Designing a nanobody against a Roseobacteraceae antibiotic biosynthesis monooxygenase

The target, an antibiotic biosynthesis monooxygenase from Roseobacteraceae or possibly one domain of it: MHAVTVTFRARPNDATRFLAAIQRNAALSLLREPGCKRFDVCVAPDDPATVFLYELYVDEDAFELHKTTAHFKAFDAETRDWVTEKTVSRFTLTPQAEDVA

The starting binder, a nanobody: QVQLQESGGGLVQAGGSLRLSCAASRSLDSIETVNWYRQPPGMQRELVATIANSGDIKYADSVKGRFTISRDRARNTVYLQMNSLKPEDTGVYYCNAIVVENGGSIETTYWGQGTQVTVSS

Modelled complex:
């Protein structure tokens, strides 16, 4: 599987509405994209303006399709003015170790 | 981490000129792309000009022939020379920097805080 992490830094005054927009985009991605298998939204415990995403796609092409969807484009347009920094990192998910129990 | 500082905005009459600067805290050699955006009053940011590390340059149609993007690698600064300014060029001008690392698997976008340009008729 293809893993993508995203870290955003938003303007402090926009942090609440930014998180709401991310949560909507995460829900729509899981609902509308068969290739999107996981979309976790995490907030830094000491900084509500720092948001971390862990996303899983069936493959890299599924992630590229995600970026063309209407819900992604709407999210990107709505939030662009609220974001000061965005880091996107790409990984290949390796097999997980088996449970010891 | 890249810090970007825009400067050079101000009030100017139509037909006038301004030069904006975007000073980066990192060598321009390590930056894949620097862009200028503008945000007109009540509107979303729109792309104005692009300069890639390769030297490739692109402009929005609305500014071609009037605006020139350039860089000074020694000063880690990207410039936007704005000539023949019109009232519709009014807005907050932002630079951003795109840094690509690890063969393209890590991409970070940084934004400056913006500089106001006001063109009076």
């Amino acid at each position: 599987m293809h893993a993508v992490t995203v870290t955003f830094r938003a303007r402090p005054n926009d942090a609440t509405r930014f998180l709401a927009a991310i949560q909507r985009n995460a829900a729509l991605s899981l609902l509308r994209e068969p290739g999107c298998k996981r979309f976790d939204v995490c907030v830094a415990p000491d900084d509500p303006a720092t948001v971390f995403l862990y996303e899983l796609y069936v493959d890299e092409d599924a992630f590229e399709l995600h970026k063309t969807t209407a819900h992604f484009k709407a999210f990107d347009a709505e939030t662009r003015d609220w974001v000061t920094e965005k880091t996107v990192s790409r990984f290949t998910l390796t097999p997980q170790a088996e449970d010891v129990a | 981490q890249v810090q970007l500082q825009e400067s050079g905005g101000g009030l100017v009459q139509a037909g006038g000129s301004l030069r904006l600067s975007c000073a980066a805290s990192r060598s321009l050699d390590s930056i894949e792309t620097v862009n200028w955006y503008r945000q007109p009053p009540g509107m979303q940011r729109e792309l104005v000009a692009t300069i890639a590390n390769s030297g490739d340059i692109k402009y929005a149609d609305s500014v071609k022939g009037r605006f020139t993007i350039s860089r000074d690698r020694a000063r880690n600064t990207v410039y936007l020379q704005m000539n023949s300014l019109k009232p519709e060029d009014t807005g907050v001008y932002y630079c951003n920097a795109i840094v690509v690392e690890n063969g393209g698997s890590i991409e970070t976008t940084y934004w400056g805080q913006g500089t106001q340009v006001t063109v009076s008729s």

The site centres on a target strand running from Thr84 to Phe91, with Arg80 and Asp81 on the preceding helix. The binder lays its third hypervariable loop, CDR3, alongside this strand, much as neighbouring strands pair in a sheet. Binder Ser105, Glu107, Thr109 and Trp111 form backbone hydrogen bonds with target Arg90, Val88, Lys86 and Thr84, respectively. Between them, binder Thr108 touches target Glu85 and Thr87, and binder Tyr110 rests against Glu85. From the binder's framework, Gln39 hydrogen-bonds to target Asp81 and Arg45 forms a salt bridge with it.

Numbering is sequential along each chain and follows no antibody scheme. All structures and outcomes here are computed rather than measured, so real binding may differ. Each mutant is made from, and compared with, the baseline, meaning the best design so far.

The first mutant has threonine in place of Glu107 and tryptophan in place of Thr108. Its predicted grip on the target is far looser than before. Position 107 had a backbone bond to target Val88, and Thr108 had a hydrogen bond to target Thr87. The mutant cannot be placed reliably, so there are no new contacts to compare, and neither mutation can be singled out.

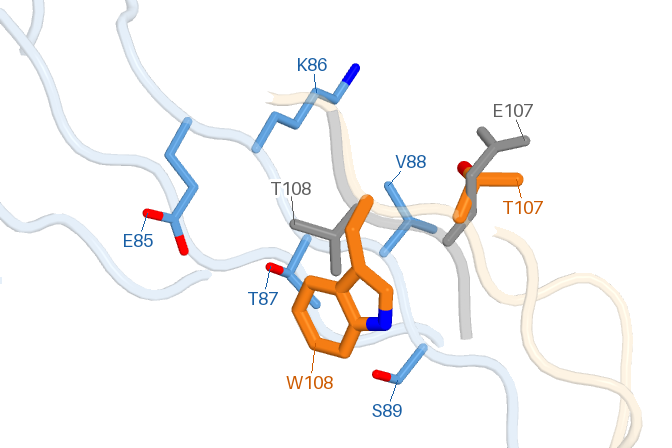
Threonine in place of Glu107 and tryptophan in place of Thr108, laid onto the baseline's pose, with old side chains gray, new ones orange and target Glu85 to Ser89 blue. Throughout, dashed lines are the polar contacts of just the one model drawn; the description keeps to bonds found in a majority of the models.

Once serine is introduced in place of Thr108, the nanobody is predicted to bind more tightly. Serine is threonine without the methyl group. It keeps the hydrogen bond and packing with target Thr87 but no longer leans on target Glu85. A small hydroxyl side chain seems to suit this spot, although the lost contact does not itself explain a gain. This mutant becomes the baseline.

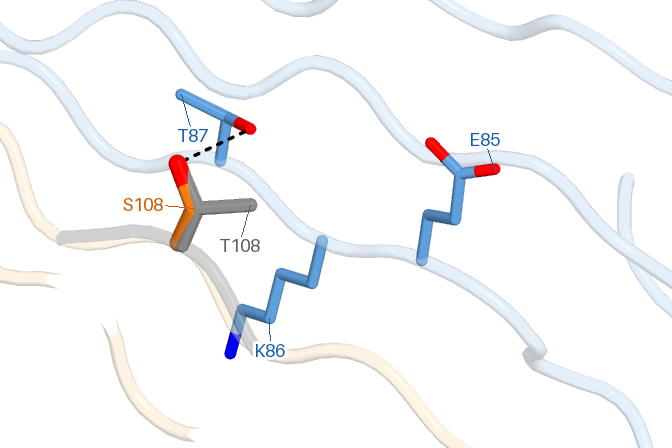
Serine in place of Thr108, beside target Glu85, Lys86 and Thr87.

Tryptophan in place of Ser105, with histidine in place of Ser108, makes modelled binding weaker. Trp105 keeps the backbone bond to target Arg90 and adds packing against it, while His108 retains serine's contacts with target Thr87. Binder Trp111 also picks up contact with target Arg80. Added contact evidently need not mean a better design.

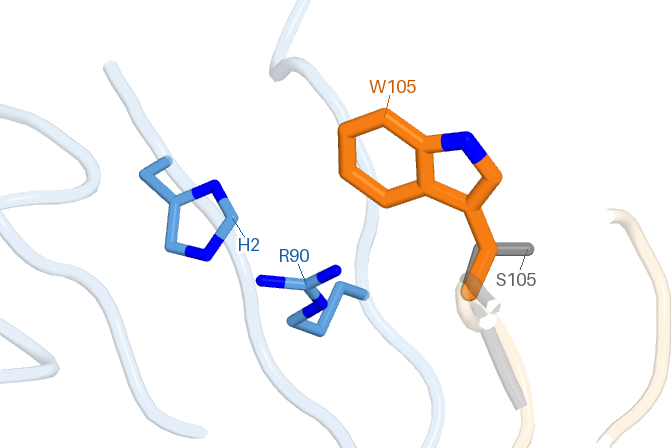
Tryptophan in place of Ser105, with target His2 and Arg90.

The mutant with tyrosine in place of Ser108 is expected to bind far more weakly. Tyrosine still presses against target Thr87 but loses the hydrogen bond, plausibly because its hydroxyl sits much farther from the backbone. Binder Trp111 again gains contact with target Arg80, without making up the difference.

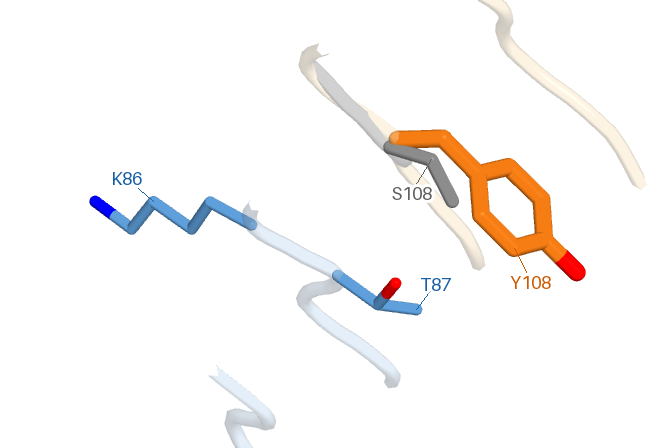
Tyrosine in place of Ser108, beside target Lys86 and Thr87.

The next change is asparagine in place of Ser108. The computed outcome for binding is a steep decline. Like serine, asparagine both touches target Thr87 and hydrogen-bonds to it, so the contacts leave the loss unexplained. A hydrogen bond alone is apparently not enough here, and size or geometry may matter too.

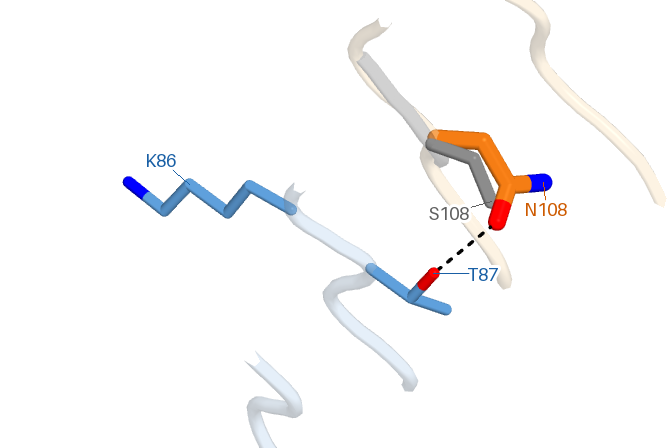
Asparagine in place of Ser108, beside target Lys86 and Thr87.

With alanine in place of Ser105, predicted affinity holds about steady. The bond to target Arg90 runs between backbones and survives the removal of the hydroxyl, which suggests that this hydroxyl contributes little. The baseline keeps Ser105.

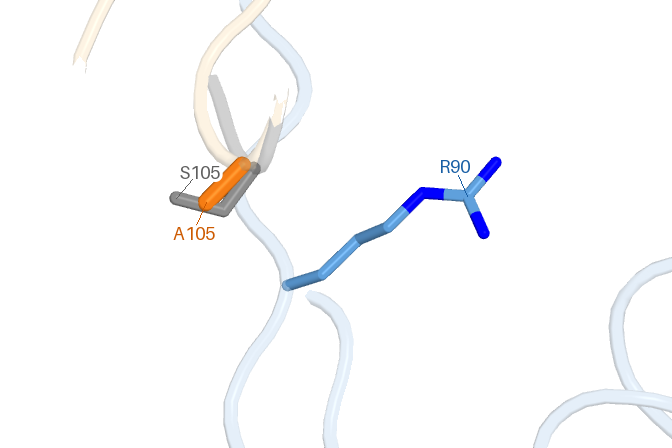
Alanine in place of Ser105, beside target Arg90.

Another mutant carries phenylalanine in place of Ser105 and tyrosine in place of Ile106. Its modelled grip is much looser than the baseline's. Previously, position 105 bonded to the backbone of target Arg90, and Ile106 only grazed target Thr87, Val88 and Ser89. No dependable arrangement emerges for the mutant. Adjacent aromatic rings may be hard to accommodate, but that remains a guess.

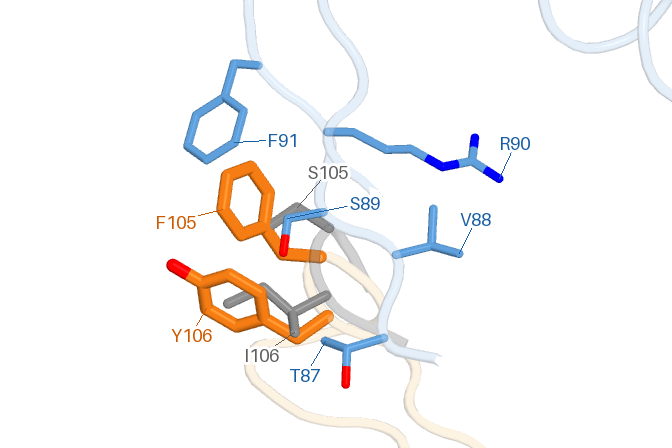
Phenylalanine in place of Ser105 and tyrosine in place of Ile106, along target Thr87 to Phe91.

Once valine stands in place of Ile106 and tyrosine in place of Glu107, the nanobody becomes a far weaker binder in the prediction. Valine skims the target as lightly as isoleucine did. Tyr107 keeps the backbone bond to target Val88 and adds packing there, yet the binder as a whole shifts position. The new side chains may fit poorly in the original alignment.

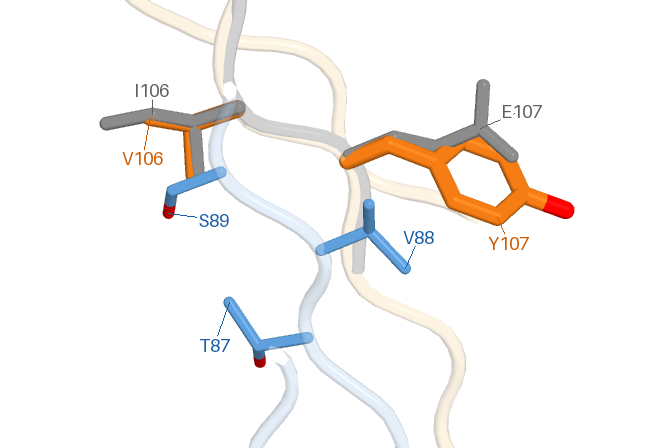
Valine in place of Ile106 and tyrosine in place of Glu107, beside target Thr87, Val88 and Ser89.

Aspartate in place of Ser105, with leucine in place of Ser108, makes predicted binding much weaker. Asp105 preserves the backbone bond to target Arg90, and binder Trp111 gains contact with target Arg80. Leucine lies against target Thr87 but has no polar group to replace serine's hydrogen bond. This echoes tyrosine at 108, although the aspartate could share the blame.

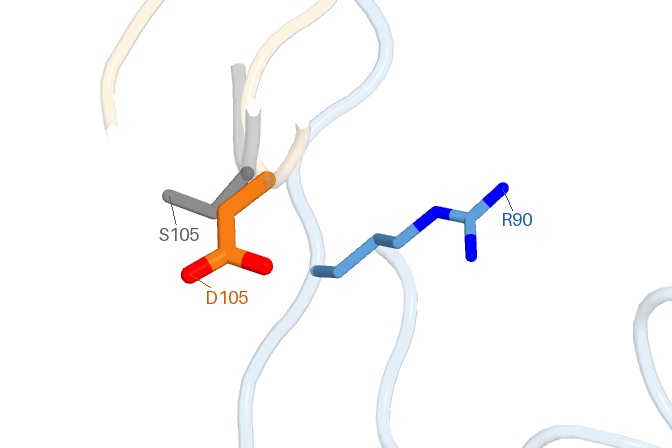
Aspartate in place of Ser105, beside target Arg90.

All told, the mutant with leucine in place of Ile106 is computed to bind more weakly. Where isoleucine only brushed the strand, leucine settles against target Ser89, so lost contact is no explanation. Isoleucine's branch near the backbone favors an extended chain, and giving that up may cost more than this packing returns.

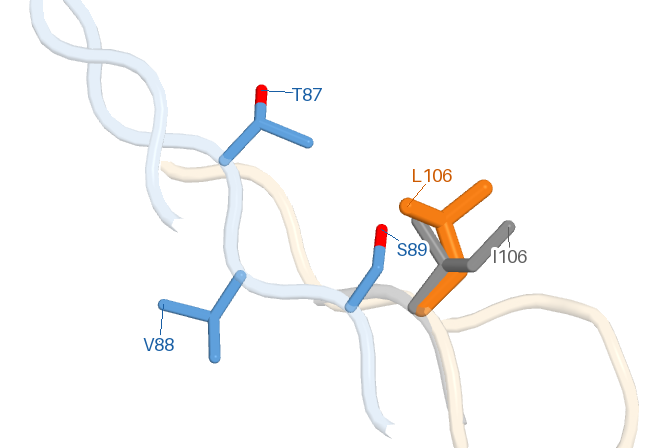
Leucine in place of Ile106, beside target Thr87, Val88 and Ser89.

The binder next receives phenylalanine in place of Ser105 and histidine in place of Tyr110. The predicted outcome for binding is a decline. Position 105 keeps its backbone bond to target Arg90, and histidine rests on target Glu85 as tyrosine did. However, the binder's unchanged Ser108 loses its hydrogen bond to target Thr87, so the harm may arise away from the mutated positions.

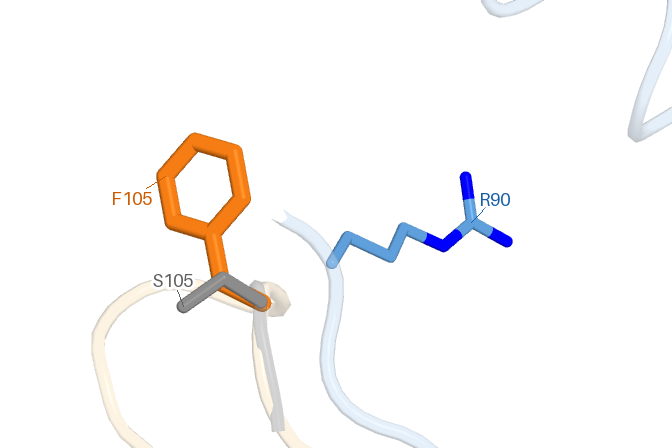
Phenylalanine in place of Ser105, beside target Arg90.

With glutamine in place of Ile106 and isoleucine in place of Thr109, modelled affinity stays about level. Gln106 turns a glancing contact into packing against target Thr87 and a hydrogen bond to target Ser89, while position 109 keeps its backbone bond to target Lys86. Either the new contacts are worth little or the mutations offset each other. Neither is carried forward.

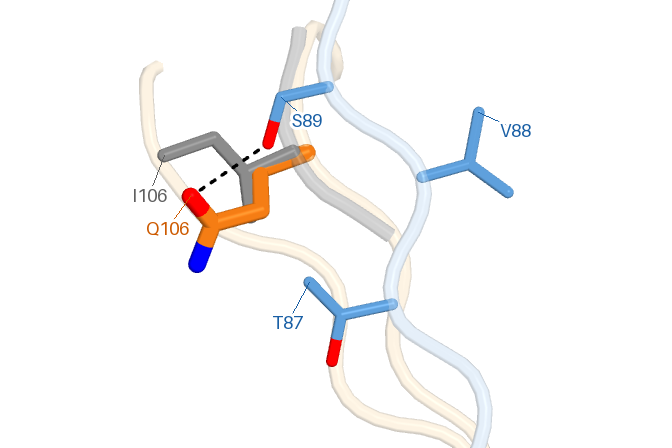
Glutamine in place of Ile106, beside target Thr87, Val88 and Ser89.

Another mutant carries glutamine in place of Ser105 and asparagine in place of Thr109. Its predicted grip is tighter than before. The backbone bonds to target Arg90 and Lys86 persist, and glutamine's longer, polar side chain adds its own hydrogen bond to the backbone of Arg90. That bond is a plausible source of the gain, though this mutant alone cannot separate the mutations. Both join Ser108 in the baseline.

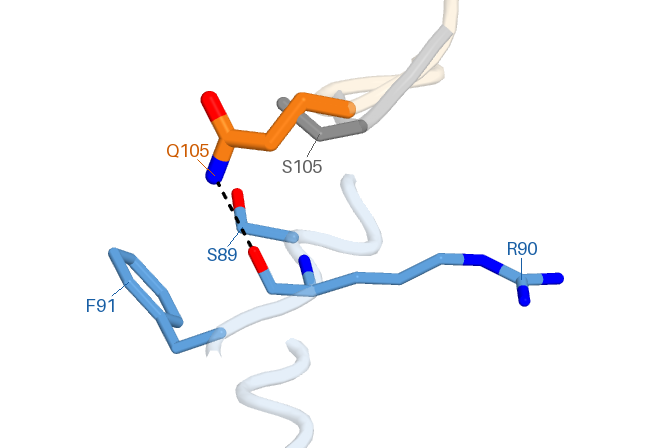
Glutamine in place of Ser105, beside target Ser89, Arg90 and Phe91.

Once arginines are introduced in place of both Ile106 and Glu107, the nanobody is expected to be a much weaker binder. The baseline had light contact at 106 and a backbone bond from 107 to target Val88, whereas the mutant finds no trustworthy placement. Removing an acid and adding positive charge may be unwelcome along a target strand that already bears Lys86 and Arg90.

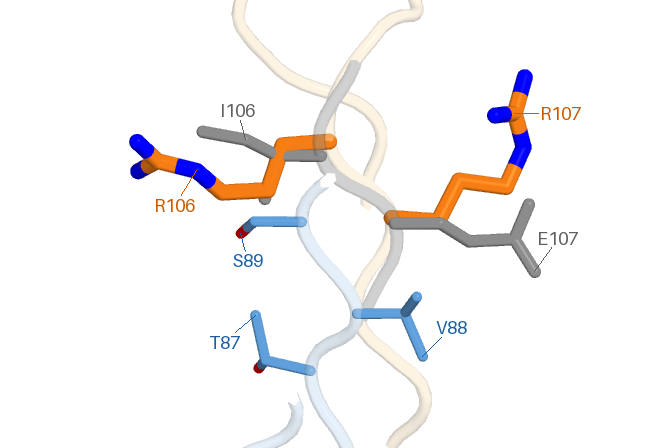
Arginines in place of Ile106 and Glu107, laid onto the baseline's pose beside target Thr87, Val88 and Ser89.

Isoleucine in place of Glu107, with arginine in place of Asn109, makes computed binding far weaker. These positions had paired with the backbone of target Val88 and Lys86, and the new complex is too uncertain to read. Arginine might repel Lys86. Every mutant lacking Glu107 has also fared very poorly, though always with a second mutation present.

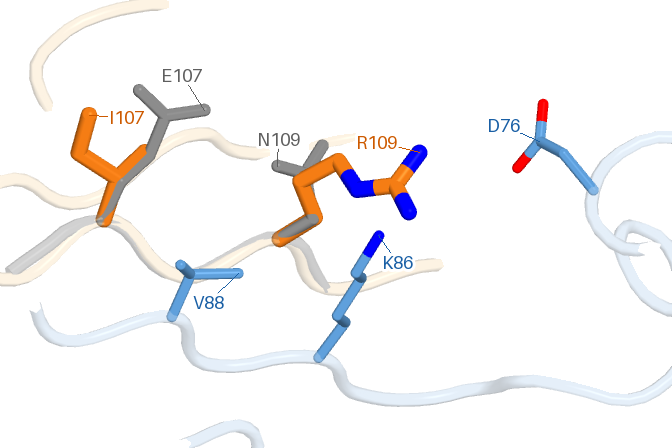
Isoleucine in place of Glu107 and arginine in place of Asn109, laid onto the baseline's pose with target Asp76, Lys86 and Val88.

The mutant with threonines in place of both Ser108 and Asn109 is predicted to bind about as well as the baseline. Thr108 keeps the contacts with target Thr87 and regains target Glu85, and the backbone bond to target Lys86 remains. This sequence differs from the start only by Gln105, which supports a real contribution from the glutamine and suggests that either serine or threonine can serve at 108. The baseline is unchanged.

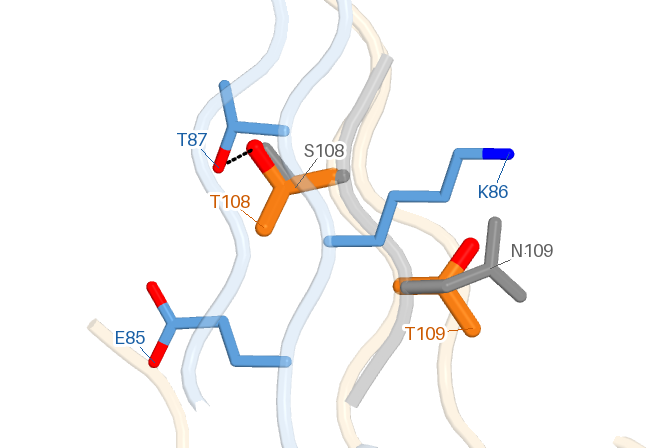
Threonines in place of Ser108 and Asn109, beside target Glu85, Lys86 and Thr87.

The binder next receives aspartate in place of Glu32 and glutamate in place of Asn109. The predicted outcome for binding is an improvement. Position 32, in the binder's CDR1, has no consistent target contact before or after, and position 109 keeps its backbone bond to target Lys86, so the contacts do not explain the gain. Glutamate may complement the lysine's positive charge, but no salt bridge appears, and neither mutation is tested alone. Both enter the baseline.

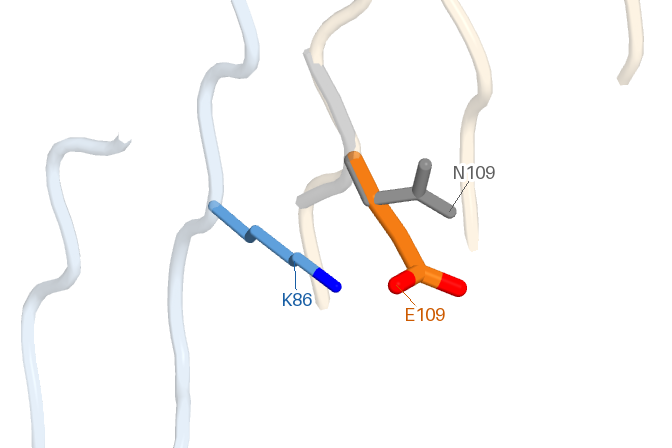
Glutamate in place of Asn109, beside target Lys86.

The best design overall therefore carries Asp32, Gln105, Ser108 and Glu109. It is predicted to bind far better than the starting nanobody, and its interface is modelled with confidence.

Its sequence: QVQLQESGGGLVQAGGSLRLSCAASRSLDSIDTVNWYRQPPGMQRELVATIANSGDIKYADSVKGRFTISRDRARNTVYLQMNSLKPEDTGVYYCNAIVVENGGQIESEYWGQGTQVTVSS

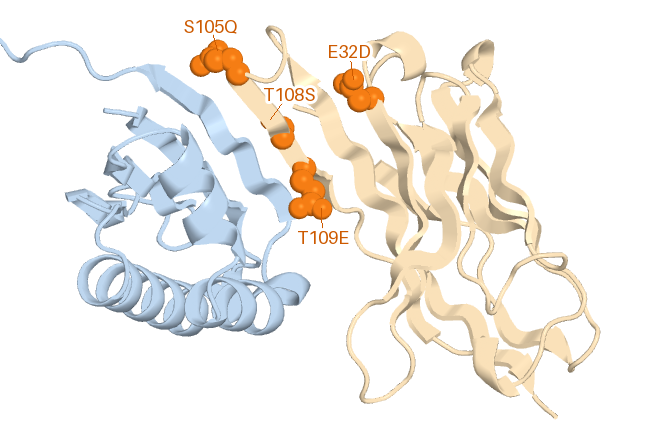
The whole final complex, with the target pale blue, the binder pale orange and the side chains that differ from the start as orange spheres.

Against this target, the predictions favor an extended CDR3 whose backbone pairs through binder positions 105, 107 and 109, and framework Trp111, with target Arg90, Val88, Lys86 and Thr84. Binder Tyr110 covers target Glu85, while binder Gln39 and Arg45 hold target Asp81, although Arg45 also lies near the like-charged target Arg11. The framework residues are never mutated, so their importance is inferred from structure alone.

Among the binder's side chains, the predictions favor glutamine at 105, where it can reach the target's backbone, and a small hydroxyl residue at 108, facing target Thr87. They support keeping Ile106, Glu107 and Tyr110, though the evidence for the last two comes from paired mutations. Position 109 appears more tolerant, with the best result coming from glutamate together with Asp32. They count against anything larger than threonine at 108 and against leucine at 106 and, less certainly, against aromatic rings at 105 to 107 or added arginines along the paired strand.